Scientist: A lone lysine supplies the only positive charge in this site on the EndoU domain-containing protein from Paenibacillus. Our binder is a nanobody, and both chains are numbered sequentially, without an antibody scheme.

The target, possibly one domain of the protein: FVQEHYINEMNGFGDVKGGKIEGTGNVRSSVISSEMEKKILDGQRKLPTKNELIGGHSPQINNVNPNYAVQEITVNADGTRKVKFTTQFPDGNLSNIKTSTLFPDSWSDSQIINGIKDTGNTASIGVRASDGATLHRGTVNGVQVEVIKIGDNVVSGYPTGGGATQLLSGFTAP

The starting nanobody: EVQLVESGGGVVQPGGSLRLSCVASRITKISEFMAWYRQTPGNQRDWLATIFLNGKEFYADSVKGRFTVSRDNAKNTVYLQMNSLRPEDTALYYCRDEDTGYWGQGTLVTVSS

This is the structural model for those sequences.
Amino acid sequence: FVQEHYINEMNGFGDVKGGKIEGTGNVRSSVISSEMEKKILDGQRKLPTKNELIGGHSPQINNVNPNYAVQEITVNADGTRKVKFTTQFPDGNLSNIKTSTLFPDSWSDSQIINGIKDTGNTASIGVRASDGATLHRGTVNGVQVEVIKIGDNVVSGYPTGGGATQLLSGFTAP
Amino acid sequence: EVQLVESGGGVVQPGGSLRLSCVASRITKISEFMAWYRQTPGNQRDWLATIFLNGKEFYADSVKGRFTVSRDNAKNTVYLQMNSLRPEDTALYYCRDEDTGYWGQGTLVTVSS
């Protein structure tokens, strides 16, 4: 049976039975909606009445981009960069300054998204009891990546900067 | 510890101009992000403009084209040039170090005929 449109971009979930896989069924998958891709890559305004940003991990967050101002804090050994940045929202307001770790400059947006999916397709290292979220951590092309999922849906994905060994707050080993 | 001191406020007629200054004292490192805000009684502080260390400028729509932010890093000073002033620009004007969150004490601008 083919999965149709059980996956919603921001708020739905699908019971994935291998969309392109017929007659077998059990394929681990990680789904990233287009809205979640924008959050991970460009950042997203958390609430329309506030200037707080969430996400924003693309190397396209740089000073050549006219919508961003970026202070580089650290270049990590794996080529990721810890930065402070701000961006102007469409309503003209400037975001609060956000500290973020960016994927290496050499990574394309598609490499970032695929790396997050690959990491999300691994076994979880933690579960958050409050909402059932799972935590996944792996290394993709030398970059340590963390991914949070609810079911198959990716709700967060980012580079750690390397060397992360502890679970995020709220997660416990399965 | 950073202290910010605004100056240059005063009374001006509509259509007039003022230049505000914000001097950072006791600073060992110049902040990357410096901003101007204003506040009328009983209201939140409204963001007006931010200037980044490399000279990038961002403006609120309400002041774009009339106000210009600038900085002199050698003097640890940020400026706000205000042109074509209107009565609704009457407010207490603050500078802010967006990296540390410190505010100045404010300088009063009154635009009235």

How do they meet?

Colleague: Every structure and outcome here is a model's prediction, with no experiment behind it. That lysine, target K84, forms a salt bridge with binder D99 in CDR3. Binder F33, F52 and F58 gather around target A69 on a strand, while binder W47 and T50 rest against target L94 in a loop. Binder K56 hydrogen-bonds to the target backbone at N63, N65 and Y68.

Scientist: Taking the best design so far as the parent at each step, what does D99E do?

Colleague: It is predicted to be harmless, with no gain, so the parent stays. Glutamate is one carbon longer but keeps the negative charge and the salt bridge to target K84.

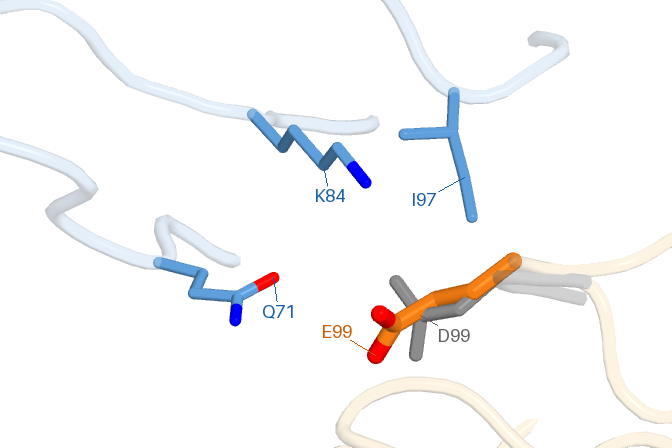
D99E beside target Q71, K84 and I97, with the old side chain gray, the new one orange and target residues blue. The close-ups each come from a single predicted structure, whose polar contacts are dashed; the description keeps to bonds found in a majority of the models.

Scientist: What about N54H/Y59S/D99Y?

Colleague: This is expected to be a much weaker binder. In the parent's CDR2, N54 grazes target N63, and the Y59 backbone hydrogen-bonds to target Q88. The variant has no reliable placement. Tyrosine cannot keep the salt bridge to target K84, but any of the three replacements could be responsible.

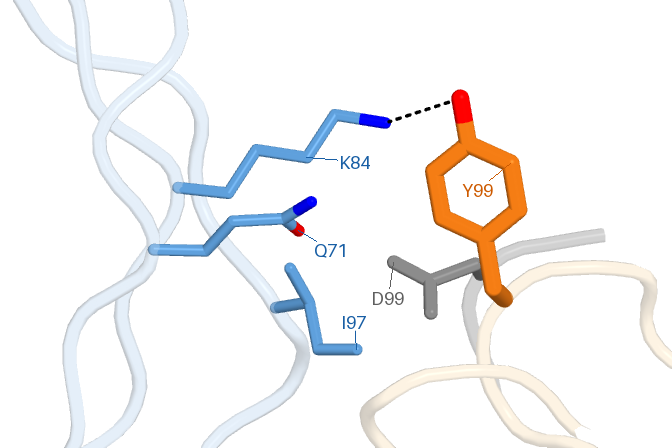
D99Y with target Q71, K84 and I97.

Scientist: And E32T/E98Y/D99Q?

Colleague: That step is predicted to weaken binding greatly. It removes three acidic side chains that meet target Q71, I97 and K84 respectively, and the binding arrangement becomes uncertain. Losing so much negative charge near a lysine may matter, though no single replacement is isolated.

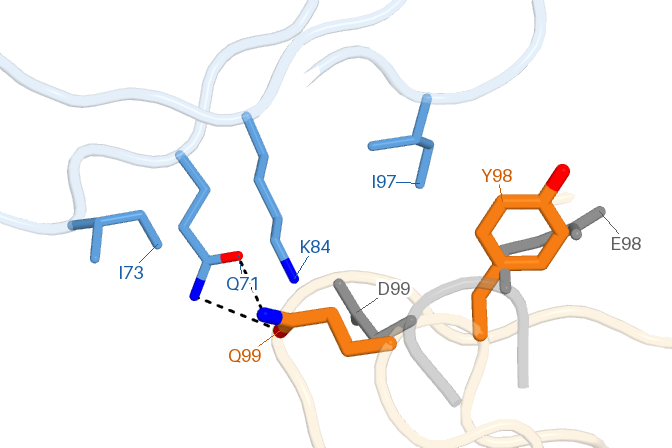
D99Q and E98Y with target Q71, I73, K84 and I97.

Scientist: How does I30L/E98D/T100R fare?

Colleague: It is predicted to be helpful and becomes the parent. Binder positions 30 in CDR1 and 100 in CDR3 have no lasting target contact before or after, and the shorter D98 only brushes target I97, where glutamate packed. Binder F33 gains contact with target K84, but the contacts don't reveal which replacement helps.

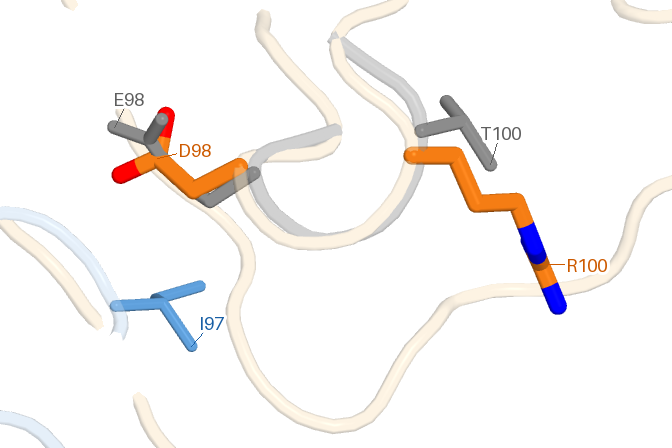
E98D and T100R with target I97.

Scientist: What happens with F33I?

Colleague: Binding is predicted to weaken sharply. In the parent, this CDR1 ring lies across target A69, Q71, K84, T86 and I97. With isoleucine, no dependable complex emerges. A smaller, branched side chain probably cannot cover that surface, despite being hydrophobic.

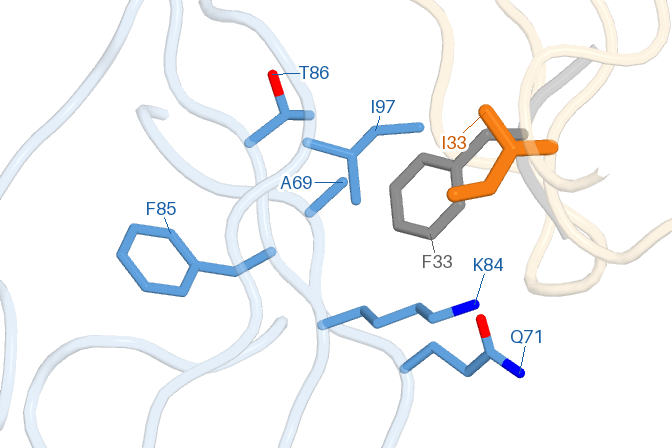
F33I with target A69, Q71, K84, F85, T86 and I97.

Scientist: And F52Y, in CDR2?

Colleague: It is predicted to be very harmful. Tyrosine keeps the packing against target A69, V70 and Q71 and adds a hydrogen bond to the V70 backbone. However, binder F33 loses target Q71 and K84, and the D99 salt bridge disappears. Accommodating the hydroxyl may shift the binder at a cost the new bond cannot repay.

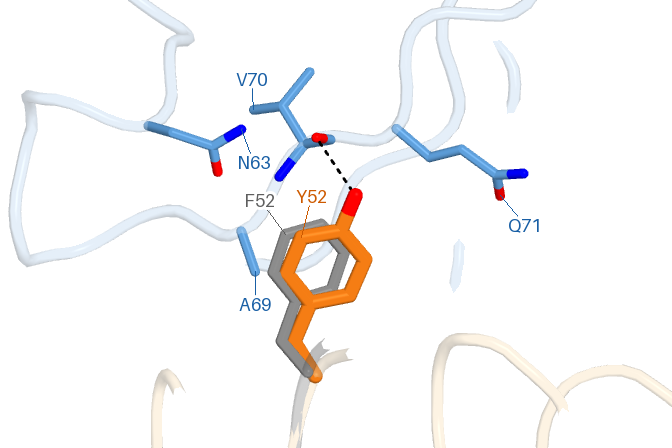
F52Y with target N63, A69, V70 and Q71.

Scientist: What does F52M/K56L/D98N do?

Colleague: A far weaker binder is expected, with no trustworthy placement. Methionine removes the ring lying on target A69, V70 and Q71, and leucine's side chain cannot donate lysine's hydrogen bonds to the target backbone. Binder D98 only skims target I97, so the other replacements seem likelier causes, though their effects can't be separated.

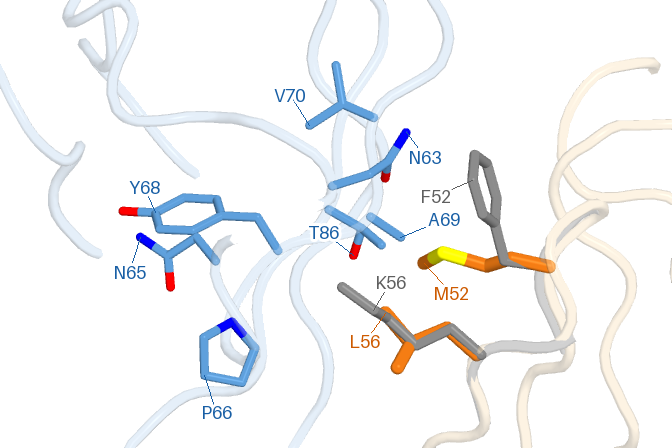
F52M and K56L laid onto the parent's pose, with target N63, N65, P66, Y68, A69, V70 and T86.

Scientist: How about L53S?

Colleague: This replacement is predicted to strengthen binding and is carried forward. Neither side chain at this CDR2 position keeps in touch with the target. Binder F33 loses target Q71 and K84, and D99 loses its salt bridge, so the contacts don't explain the gain. The same losses accompany F52Y, which suggests they alone don't explain that result either.

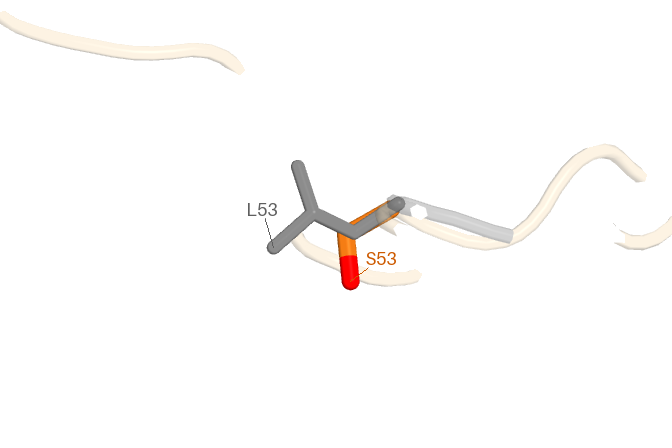
L53S, with no target residue near enough to draw.

Scientist: And Y59N?

Colleague: It is predicted to be harmless, and the parent is unchanged. The hydrogen bond to target Q88 survives, as it comes from the binder's backbone, which may explain the tolerance. Binder F58 picks up target N67 without evident benefit.

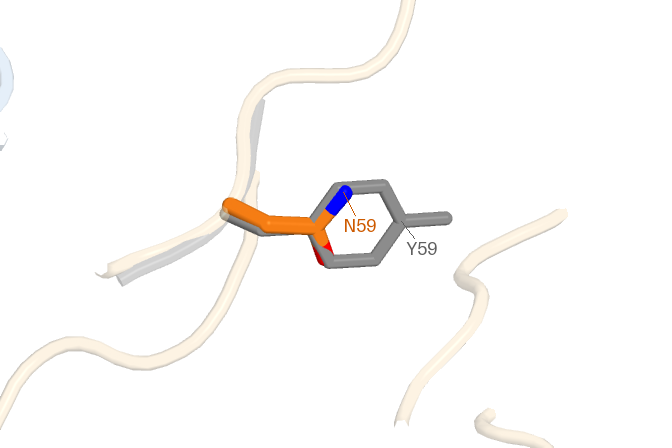
Y59N, with no target residue near enough to draw.

Scientist: What comes of T50I?

Colleague: It is expected to give a weaker binder. Both side chains at this CDR2 position lean on target L94, but neighbouring contacts rearrange. Binder F33 trades target A69 for Q71, binder F58 trades target Q88 for Y68, and binder K56 gains target A69. The extra bulk may nudge the rings out of their preferred seats.

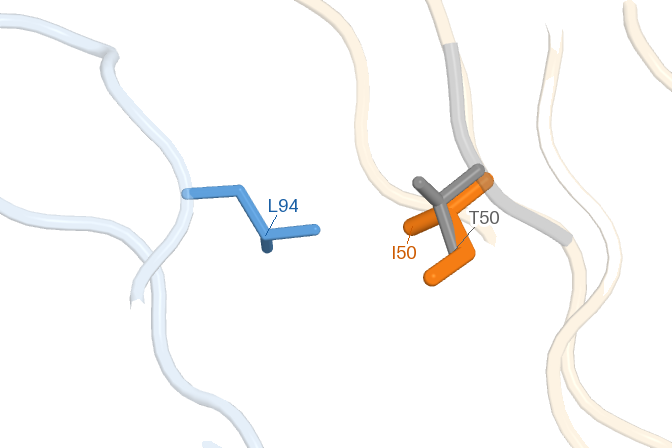
T50I with target L94.

Scientist: What about F33S?

Colleague: That is predicted to be very harmful. The parent's ring covers target A69, T86 and I97, whereas the serine variant cannot be placed with confidence. As with isoleucine, the likely problem is the loss of a broad, flat surface.

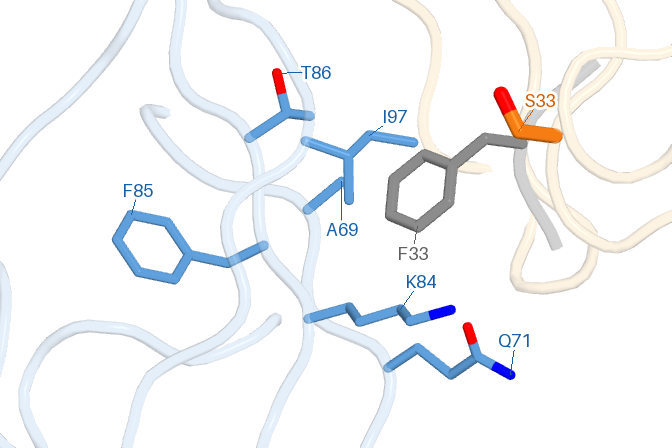
F33S with target A69, Q71, K84, F85, T86 and I97.

Scientist: And F58H?

Colleague: It is predicted to weaken binding severely. This CDR2 phenylalanine sits against target A69, Q88 and L94, and histidine leaves the complex ill defined. Its smaller, more polar ring probably suits the alanine and leucine poorly.

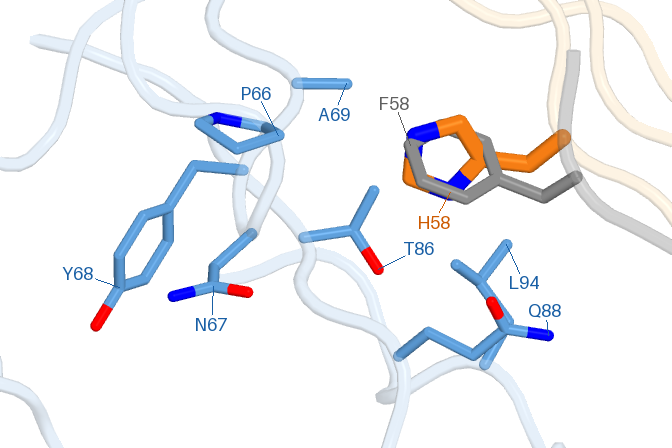
F58H with target P66, N67, Y68, A69, T86, Q88 and L94.

Scientist: How does D98E, restoring the starting residue, fare?

Colleague: Binding is predicted to stay about the same, so the parent keeps D98. Either acid makes only glancing contact with target I97. This hints that the earlier gain from I30L/E98D/T100R owes little to position 98.

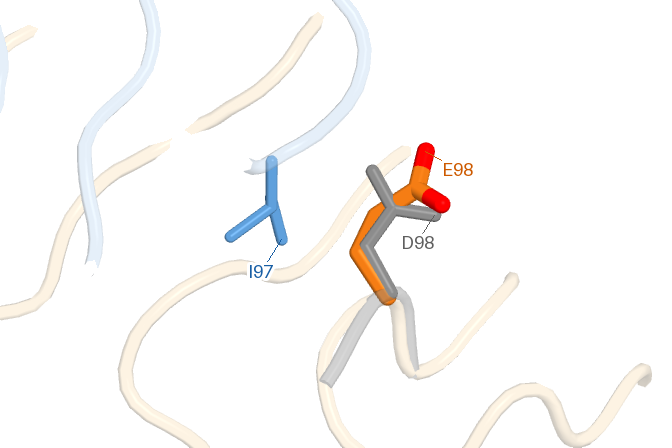
D98E with target I97.

Scientist: What does F58M do?

Colleague: The variant is expected to be a much weaker binder. Methionine still reaches target A69, Q88 and L94. Binder F33 gains target Q71 and K84, and binder K56 gains target A69, but binder T50 loses target L94 and binder F52 loses target Q71. Taken with histidine, this suggests the position needs both a flat ring and hydrophobic character.

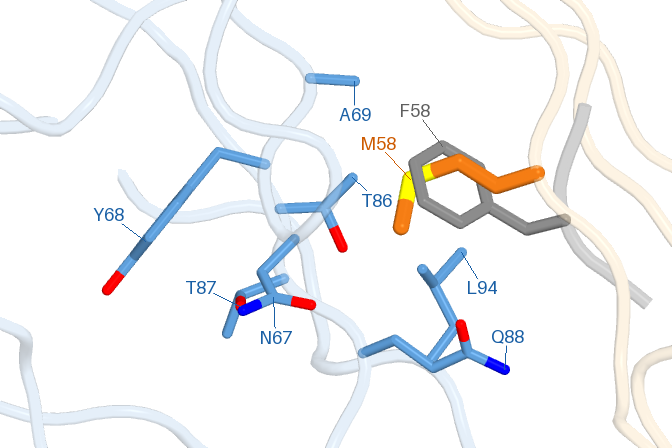
F58M with target N67, Y68, A69, T86, T87, Q88 and L94.

Scientist: And F33W?

Colleague: It is predicted to strengthen binding and joins the parent. Tryptophan keeps target A69, T86 and I97, extends to Q71, K84 and F85, and hydrogen-bonds to T86. Binder D99 regains its salt bridge, while binder Y59 loses its backbone bond to target Q88. The larger indole, with its NH donor, plausibly suits this wide, partly polar patch, consistent with the poor showing of isoleucine and serine.

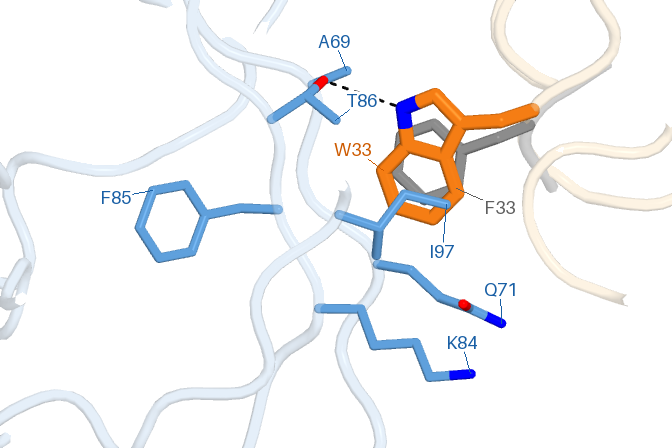
F33W with target A69, Q71, K84, F85, T86 and I97.

Scientist: What happens with F52D?

Colleague: It is predicted to be very harmful. The ring against target A69, V70 and Q71 gives way to a short acid, and no convincing complex results. Aspartate probably covers too little, and burying its charge would be costly.

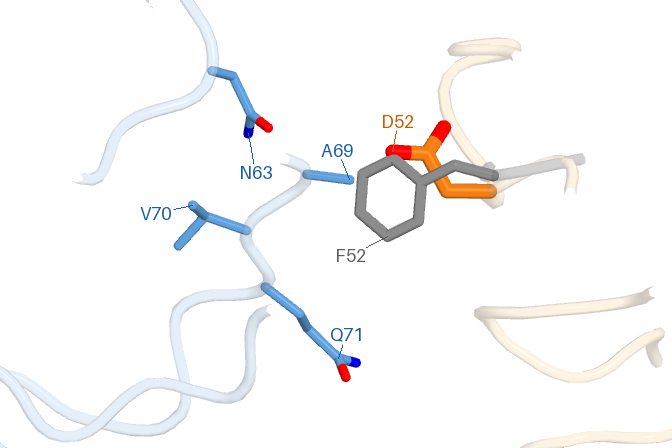
F52D with target N63, A69, V70 and Q71.

Scientist: Which design comes out best overall?

Colleague: The one carrying I30L/F33W/L53S/E98D/T100R. It is expected to be a much stronger binder than the start, and its interface is predicted with confidence.

Its sequence: EVQLVESGGGVVQPGGSLRLSCVASRITKLSEWMAWYRQTPGNQRDWLATIFSNGKEFYADSVKGRFTVSRDNAKNTVYLQMNSLRPEDTALYYCRDDDRGYWGQGTLVTVSS

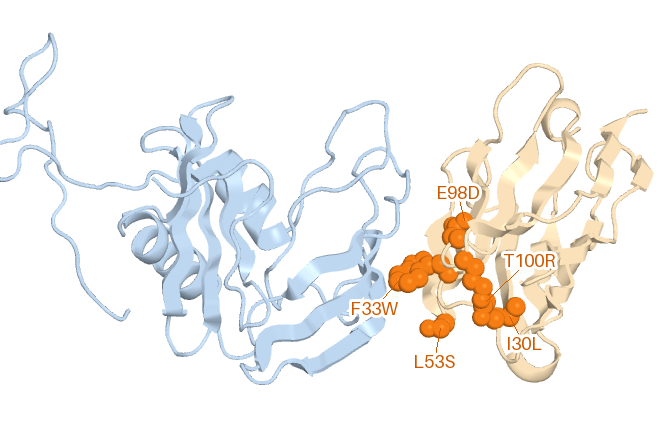
The final complex, with the target pale blue, the binder pale orange and side chains that differ from the start as orange spheres.

Scientist: So what does this target want from a binder?

Colleague: The predictions favor three aromatic side chains around target A69: tryptophan at binder position 33, reaching target T86 and K84, and phenylalanine at 52 and 58. Around them, the favored binder keeps W47 and a compact T50 against target L94, E32 against target Q71, and K56 bonded to the target backbone, although of these only T50 is varied alone. Either acid serves at binder position 99, opposite target K84.

The predictions argue against shrinking binder position 33, adding a hydroxyl or charge at 52, using histidine or methionine at 58, or enlarging 50 to isoleucine. They also favor serine at 53, so positions without a steady target contact deserve attention too.